# Engineering a nanobody against a DUF4160 protein

The target is a DUF4160 domain-containing protein from Leptolyngbyaceae.

Target sequence: MGNVLTADGFRFFMPSNDHEPNHVHVEKGEFATKIDISGDQAILMKGEESKRTAKDPKLRKKALRLANTYLQTLKEEWRLRQ

Starting nanobody, numbered sequentially along the chain: QVQLQESGGGLVQAGGSLRLSCAASGSTSIALFMGWYRQAPGKLRELVAAIHKSGSTTYADSVKGRFTISRDNAKNTVYLQMNSLKAEDTAVYYCNALYRGSGNIQEYWGQGTQVTVSS

Backbone model:
């Protein structure tokens, strides 16, 4: 599962086909979370709000903003990797 | 390696119009995403407008109804028509684009063009 996109120091990865909603992993330094890209907005995956690695509110906000900016592109890349 | 070149910036009076252009060179493929960001001194860089390969568009609330993004895929160029300009629109405007590389999506940025709106 390789890097899909790097933007503003955030690295976005797509998992292998699995049982979760369409999502991307995002990392920057110790910050790490999963973002649901299945809907009309990119939002944190269920349960991610309480994870230690996703607590930094500035990094969380930036990661969500980038995912929303590139949402259609991330959705298309997800489909191509299936 | 893609290079992005902005043009069309300058000084304009409030209420006026400018048209920014951003031409991509170094790729024969169509960009997955082309967008305009802006950054004023002391402020964070913000997305102004974006256009996807599909043609769908997104705008910041502060520019809706005044700015229009469009693209010409044959020329690998994105445009930003900026009407009814306000002092608050003063910023360096940056073009960015996403292109499919050989295993990932690659992000590119232009050097920026200054837009100054005088009152």
């Amino acid at each position: 599962m390789g890097n899909v996109l790097t933007a503003d120091g955030f690295r976005f990865f797509m998992p292998s086909n699995d049982h979760e909603p369409n999502h991307v992993h995002v990392e920057k330094g110790e910050f790490a979370t999963k973002i649901d890209i299945s809907g009309d907005q990119a939002i944190l995956m269920k349960g991610e709000e309480s994870k230690r690695t996703a607590k930094d509110p500035k990094l969380r906000k930036k990661a969500l903003r980038l995912a929303n900016t590139y949402l259609q592109t991330l959705k298309e890349e997800w489909r191509l990797r299936q | 390696q893609v290079q992005l070149q902005e043009s069309g910036g300058g000084l304009v009076q409030a209420g006026g119009s400018l048209r920014l252009s951003c031409a991509a060179s170094g790729s024969t493929s169509i960009a997955l995403f082309m967008g305009w960001y802006r950054q004023a001194p002391g402020k964070l860089r913000e997305l102004v407008a974006a256009i996807h390969k599909s043609g769908s568009t997104t705008y910041a609330d502060s520019v809706k109804g005044r700015f229009t993004i469009s693209r010409d895929n044959a020329k690998n160029t994105v445009y930003l028509q900026m009407n009814s300009l306000k002092a608050e629109d003063t910023a360096v405007y940056y073009c960015n684009a996403l292109y499919r590389g050989s295993g990932n999506i690659q992000e590119y940025w232009g050097q920026g063009t200054q837009v100054t709106v005088s009152s």

All structures and binding effects described here are computed predictions rather than experimental measurements.

## Trial 1: H52Y, S56Q and E107W

Modeling suggests that H52Y, S56Q and E107W together greatly loosen binding relative to the starting nanobody, which remains the parent (the best design so far). In the parent, CDR2 residues H52 and S56 hydrogen-bond to target Q72, while E107 in CDR3 rests against target A7 and hydrogen-bonds to target Y70. The variant cannot be placed reliably on the target. Larger side chains may disrupt these contacts, but no single substitution can be blamed.

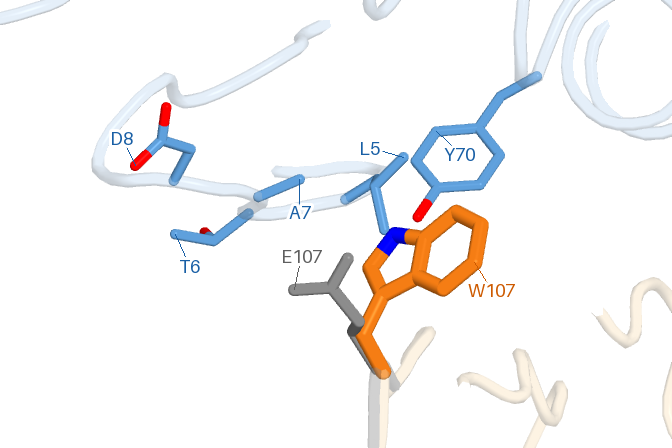
E107W laid onto the parent's pose near target A7 and Y70, with the old side chain gray, the new one orange and target residues blue. Throughout, dashed lines are the polar contacts of just the one model drawn; a bond that most other predictions lack is treated as absent in the text.

## Trial 2: I105Q

Built from the same parent, the I105Q variant is predicted to be a far weaker binder. I105, in CDR3, pairs its backbone with that of target strand residue V4 and fits its side chain against target L5 and E77. Glutamine leaves no dependable pose, which suggests that a polar amide is poorly suited to the site beside L5.

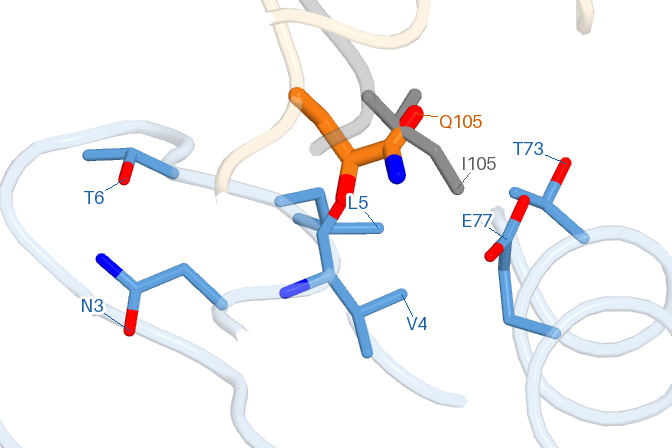
I105Q near target V4, L5 and E77.

## Trial 3: L98G, I105W and E107Y

Combining L98G, I105W and E107Y in CDR3 probably impairs binding severely. The parent's L98 lies against target helix residues Y70 and T73, and glycine removes that side chain while bulky rings replace I105 and E107. The model finds no convincing complex. Lost packing or crowding could each be responsible.

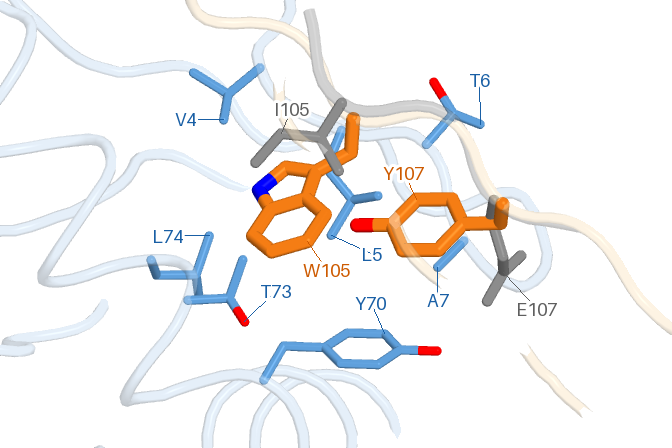
I105W and E107Y laid onto the parent's pose near target L5, A7 and Y70.

## Trial 4: H52L, S56L and E107Q

The modeled complex suggests that H52L, S56L and E107Q leave binding about unchanged, so the parent stays. Both leucines touch target Q72, but the hydrogen bonds to it from binder positions 52, 54 and 56 disappear. Q107 keeps glutamate's contacts and adds hydrogen bonds to target D8, including its backbone, while binder L98 reaches target L5. Gains and losses may cancel.

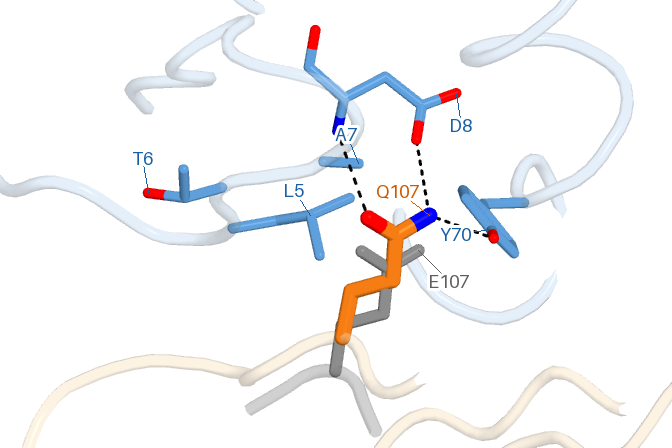
E107Q near target A7, D8 and Y70.

## Trial 5: N104V

The N104V variant is predicted to bind more strongly and becomes the new parent. In CDR3, asparagine leans on target V4, whereas valine contacts target N3 and L5. Binder I105 and E107 gain backbone hydrogen bonds with target T6, and binder L98 gains contact with L5. Valine is nonpolar and favors extended backbones, so it plausibly helps the loop pair with the target strand.

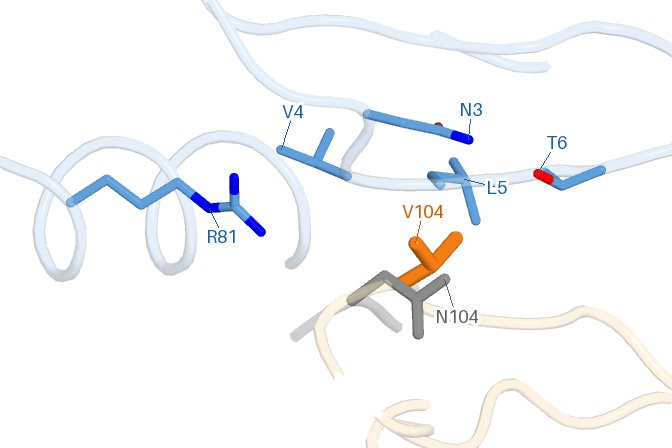
N104V beside target N3, V4, L5 and T6.

## Trial 6: G103L

G103L probably impairs binding relative to the N104V parent. The CDR3 glycine hydrogen-bonds through its backbone to target R81, but leucine only grazes R81 and N3. Binder V104 shifts from target L5 to V4, and binder E107 loses its backbone bond with target T6. The loop may need glycine's flexibility to settle along the strand.

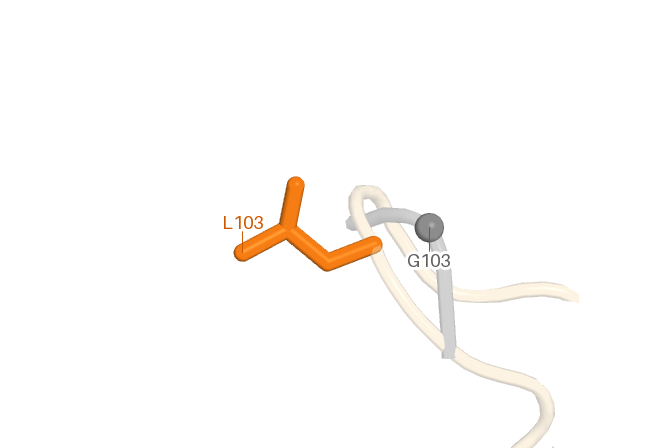
The G103L site, with no target residue close enough to be drawn.

## Trial 7: L98F

The modeled complex suggests that L98F greatly loosens binding. Phenylalanine keeps leucine's contacts with target L5 and Y70 but trades T73 for A7. Binder framework residues Y37 and R45 now engage target D8, and Y37 hydrogen-bonds to Y70. Meanwhile, binder L32, F33 and S54 lose contact with target T73, T69 and Q72, respectively. The larger ring appears to tilt the nanobody away from the helix, at a cost the new contacts do not repay.

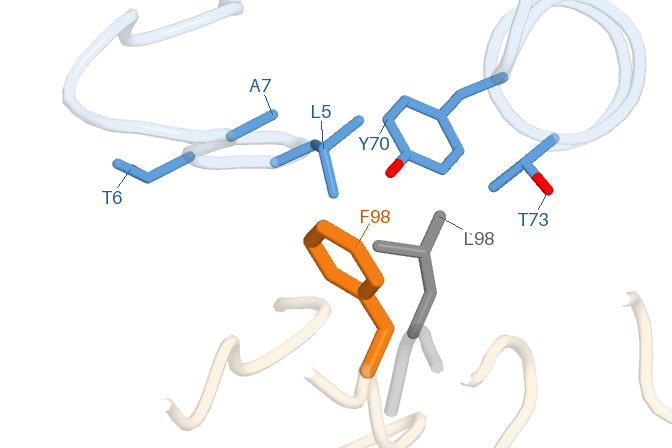
L98F among target L5, A7, Y70 and T73.

## Trial 8: G103N, V104F and Q106Y

The variant carrying G103N, V104F and Q106Y in CDR3 is predicted to be much weaker than its parent. N103 retains the backbone bond to target R81, F104 adds target V4 to valine's contacts, and Y106 loses glutamine's faint contact with target T6. Binder I105 and E107 lose their backbone bonds to T6, and L98 separates from target L5. This reversal of the gains from N104V may explain the decline, although the responsible substitution is unknown.

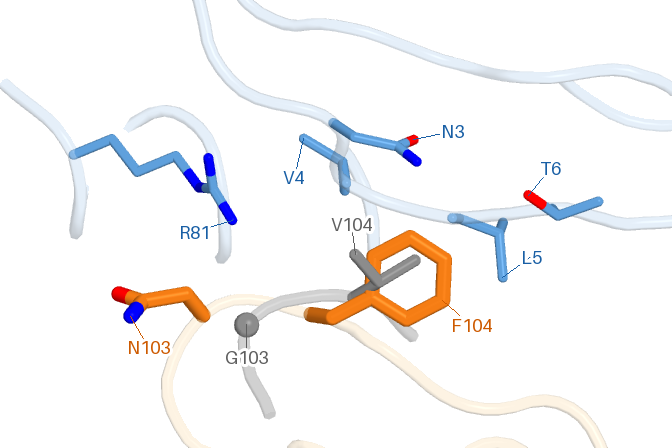
V104F and G103N near target N3, V4, L5 and R81.

## Trial 9: L32W

L32W probably impairs binding severely. The parent's L32, in CDR1, sits against target T73, whereas the tryptophan variant has no reliable binding position. The indole ring may be too large for the space beside the helix.

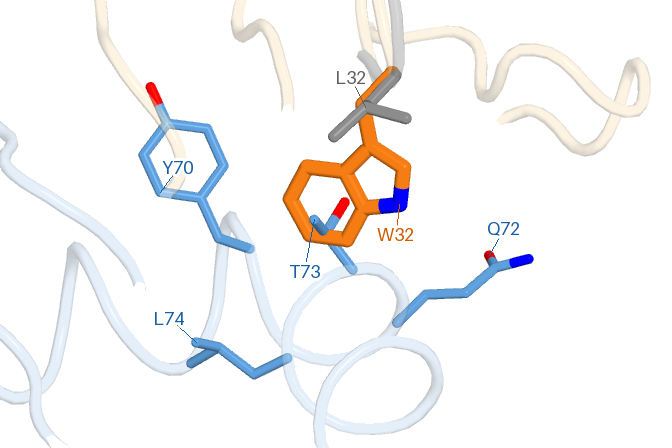
L32W laid onto the parent's pose near target Y70, Q72 and T73.

## Trial 10: S54R, R100Y and I105R

Modeling suggests that S54R, R100Y and I105R together loosen binding sharply. In the parent, S54 in CDR2 hydrogen-bonds to target Q72, and R100 in CDR3 forms a salt bridge with target E77. The variant gives up that arginine, places a charge at the nonpolar position 105, and yields no trustworthy pose. Either change could be costly, and S54R may also contribute.

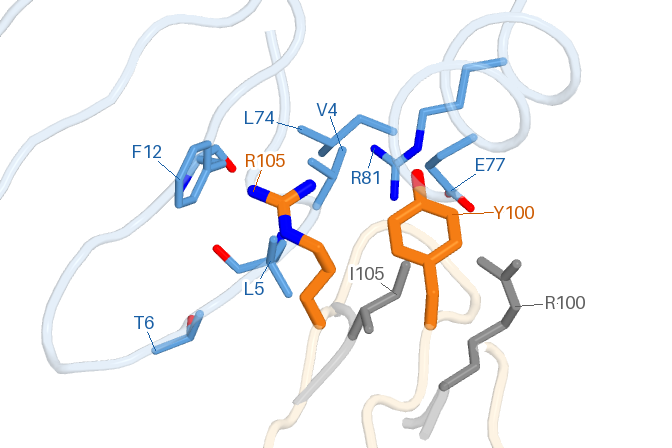
I105R and R100Y laid onto the parent's pose near target L5, E77 and R81.

## Trial 11: S54Q

The S54Q variant is predicted to be neither stronger nor weaker, and the parent is retained. Serine's hydrogen bond to target Q72 gives way to glancing contacts with Q72 and E76. That bond therefore seems to contribute little.

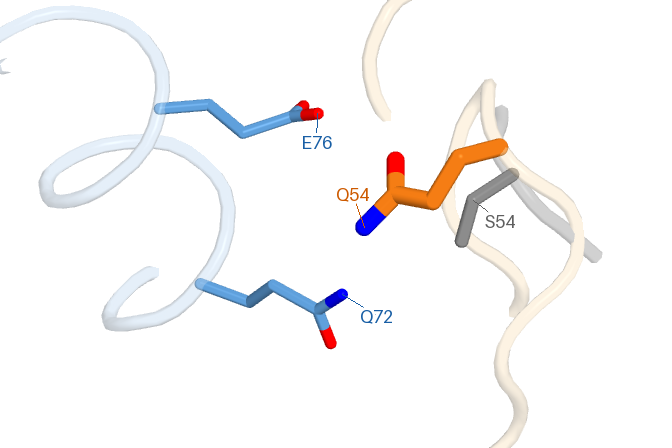
S54Q near target Q72 and E76.

## Trial 12: S54D, V104P and I105V

Together, S54D, V104P and I105V probably impair binding. D54 only brushes target Q72, P104 adds contact with target V4, and V105 keeps isoleucine's partners. Binder E107, however, again loses its backbone bond to target T6. Proline's restricted backbone might disturb the strand pairing, but its effect is not isolated here.

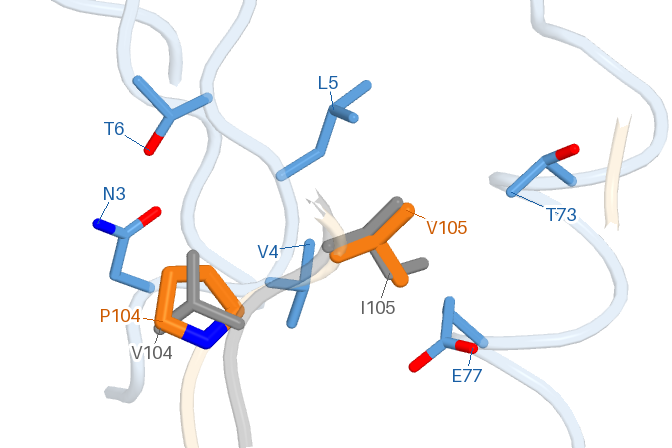
I105V and V104P along target N3, V4, L5 and T6.

## Trial 13: H52Q, I105M and Q106H

The modeled complex suggests that H52Q, I105M and Q106H tighten binding, and this variant becomes the parent. Q52 hydrogen-bonds to target T73 in place of Q72. M105 preserves isoleucine's backbone pairing and side-chain contacts and also reaches T73, while H106, like glutamine, only skims target T6.

Binder S54 and S56 lose their bonds to Q72, L32 leaves T73, and R100 approaches the like-charged target R81. Flexible methionine may fill the space between strand and helix better, but the credit belongs to the three substitutions jointly.

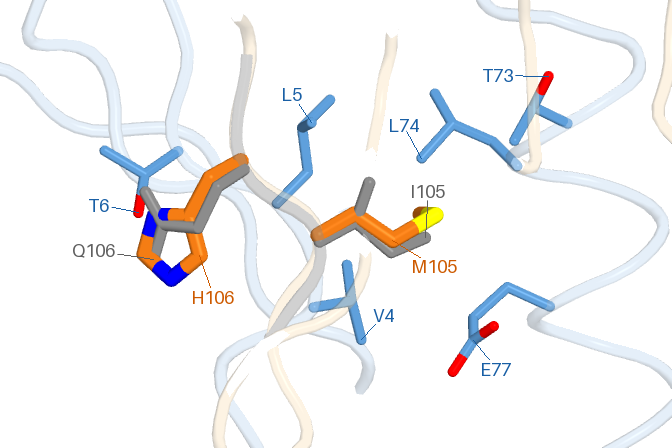
I105M and Q106H near target L5, T6, T73 and E77.

## Trial 14: M34S

Built from this new parent, the M34S variant is predicted to be the stronger binder and is carried forward. Neither methionine nor serine at this CDR1 position makes lasting contact with the target, so the contacts do not explain the gain.

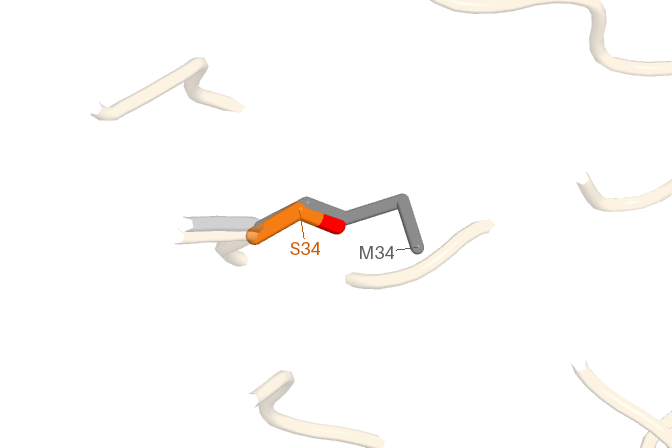
The M34S site, with no target residue close enough to be drawn.

## Trial 15: R100L

R100L probably impairs binding relative to the M34S parent. Arginine forms a salt bridge with target E77 while lying near the positively charged target R81, whereas leucine makes no persistent target contact. The attraction to E77 apparently outweighs any repulsion from R81.

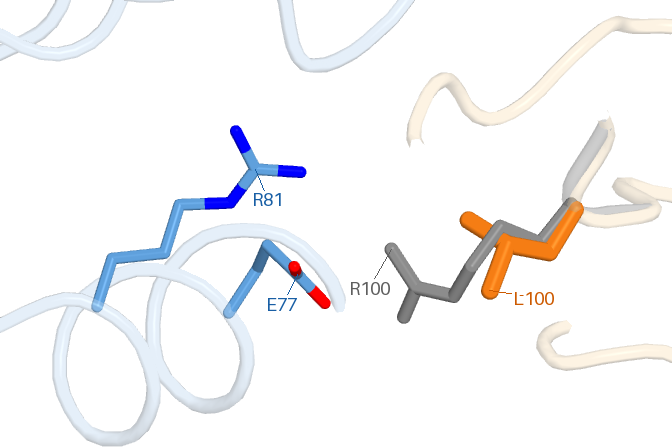
R100L near target E77 and R81.

## Trial 16: V104Q

The modeled complex suggests that V104Q loosens binding. Glutamine keeps contact with target N3, touches V4 and hydrogen-bonds to T6, but gives up valine's contact with L5. The added hydrogen bond seems not to compensate for losing a compact, nonpolar side chain beside the strand.

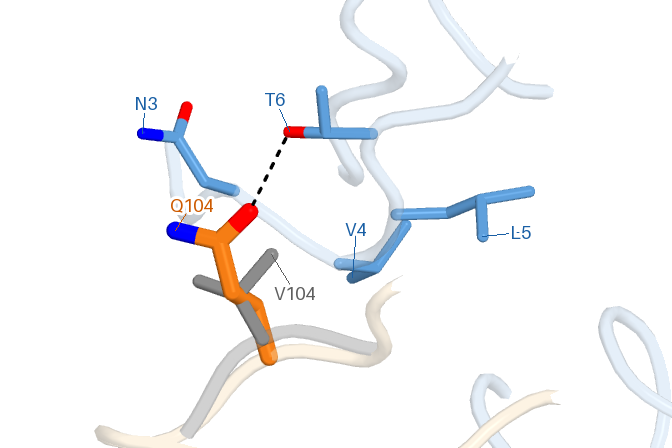
V104Q beside target N3, V4, L5 and T6.

## The final design

The best design is the variant from trial 14, carrying M34S, H52Q, N104V, I105M and Q106H. It is predicted to bind far better than the starting nanobody, and its interface is modeled with confidence.

Final sequence: QVQLQESGGGLVQAGGSLRLSCAASGSTSIALFSGWYRQAPGKLRELVAAIQKSGSTTYADSVKGRFTISRDNAKNTVYLQMNSLKAEDTAVYYCNALYRGSGVMHEYWGQGTQVTVSS

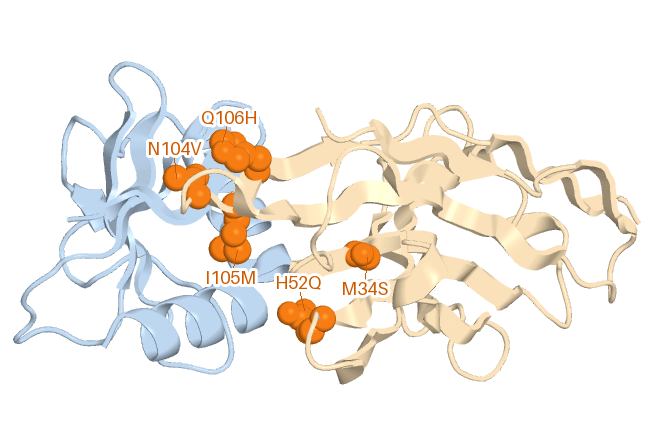
The final complex, with the target pale blue, the binder pale orange and side chains that differ from the start shown as orange spheres.

## What the target asks of a binder

The predictions favor a CDR3 that runs alongside the target strand from N3 to A7, with binder position 105 pairing its backbone with V4 and T6, and position 107 with T6. They favor glycine at binder position 103, compact valine at 104, and an unringed, nonpolar side chain such as methionine or isoleucine at 105. Leucine at 98 bridges target L5 and Y70.

Along the target helix, the modeled binder sets F33 against T69 and Y70, hydrogen-bonds to Y70 through N96 and E107, and bonds to T73 through Q52. A positive charge at binder position 100 is favored opposite target E77. Hydrogen bonds from CDR2 to target Q72 appear dispensable, and serine is preferred to methionine at binder position 34 for reasons the contacts do not reveal.

The predictions disfavor tryptophan at binder position 32, phenylalanine at 98, leucine at 100 or 103, and glutamine at 104 or 105. New side-chain contacts seem a poor trade when they cost backbone pairing with the strand or pull the binder away from the helix.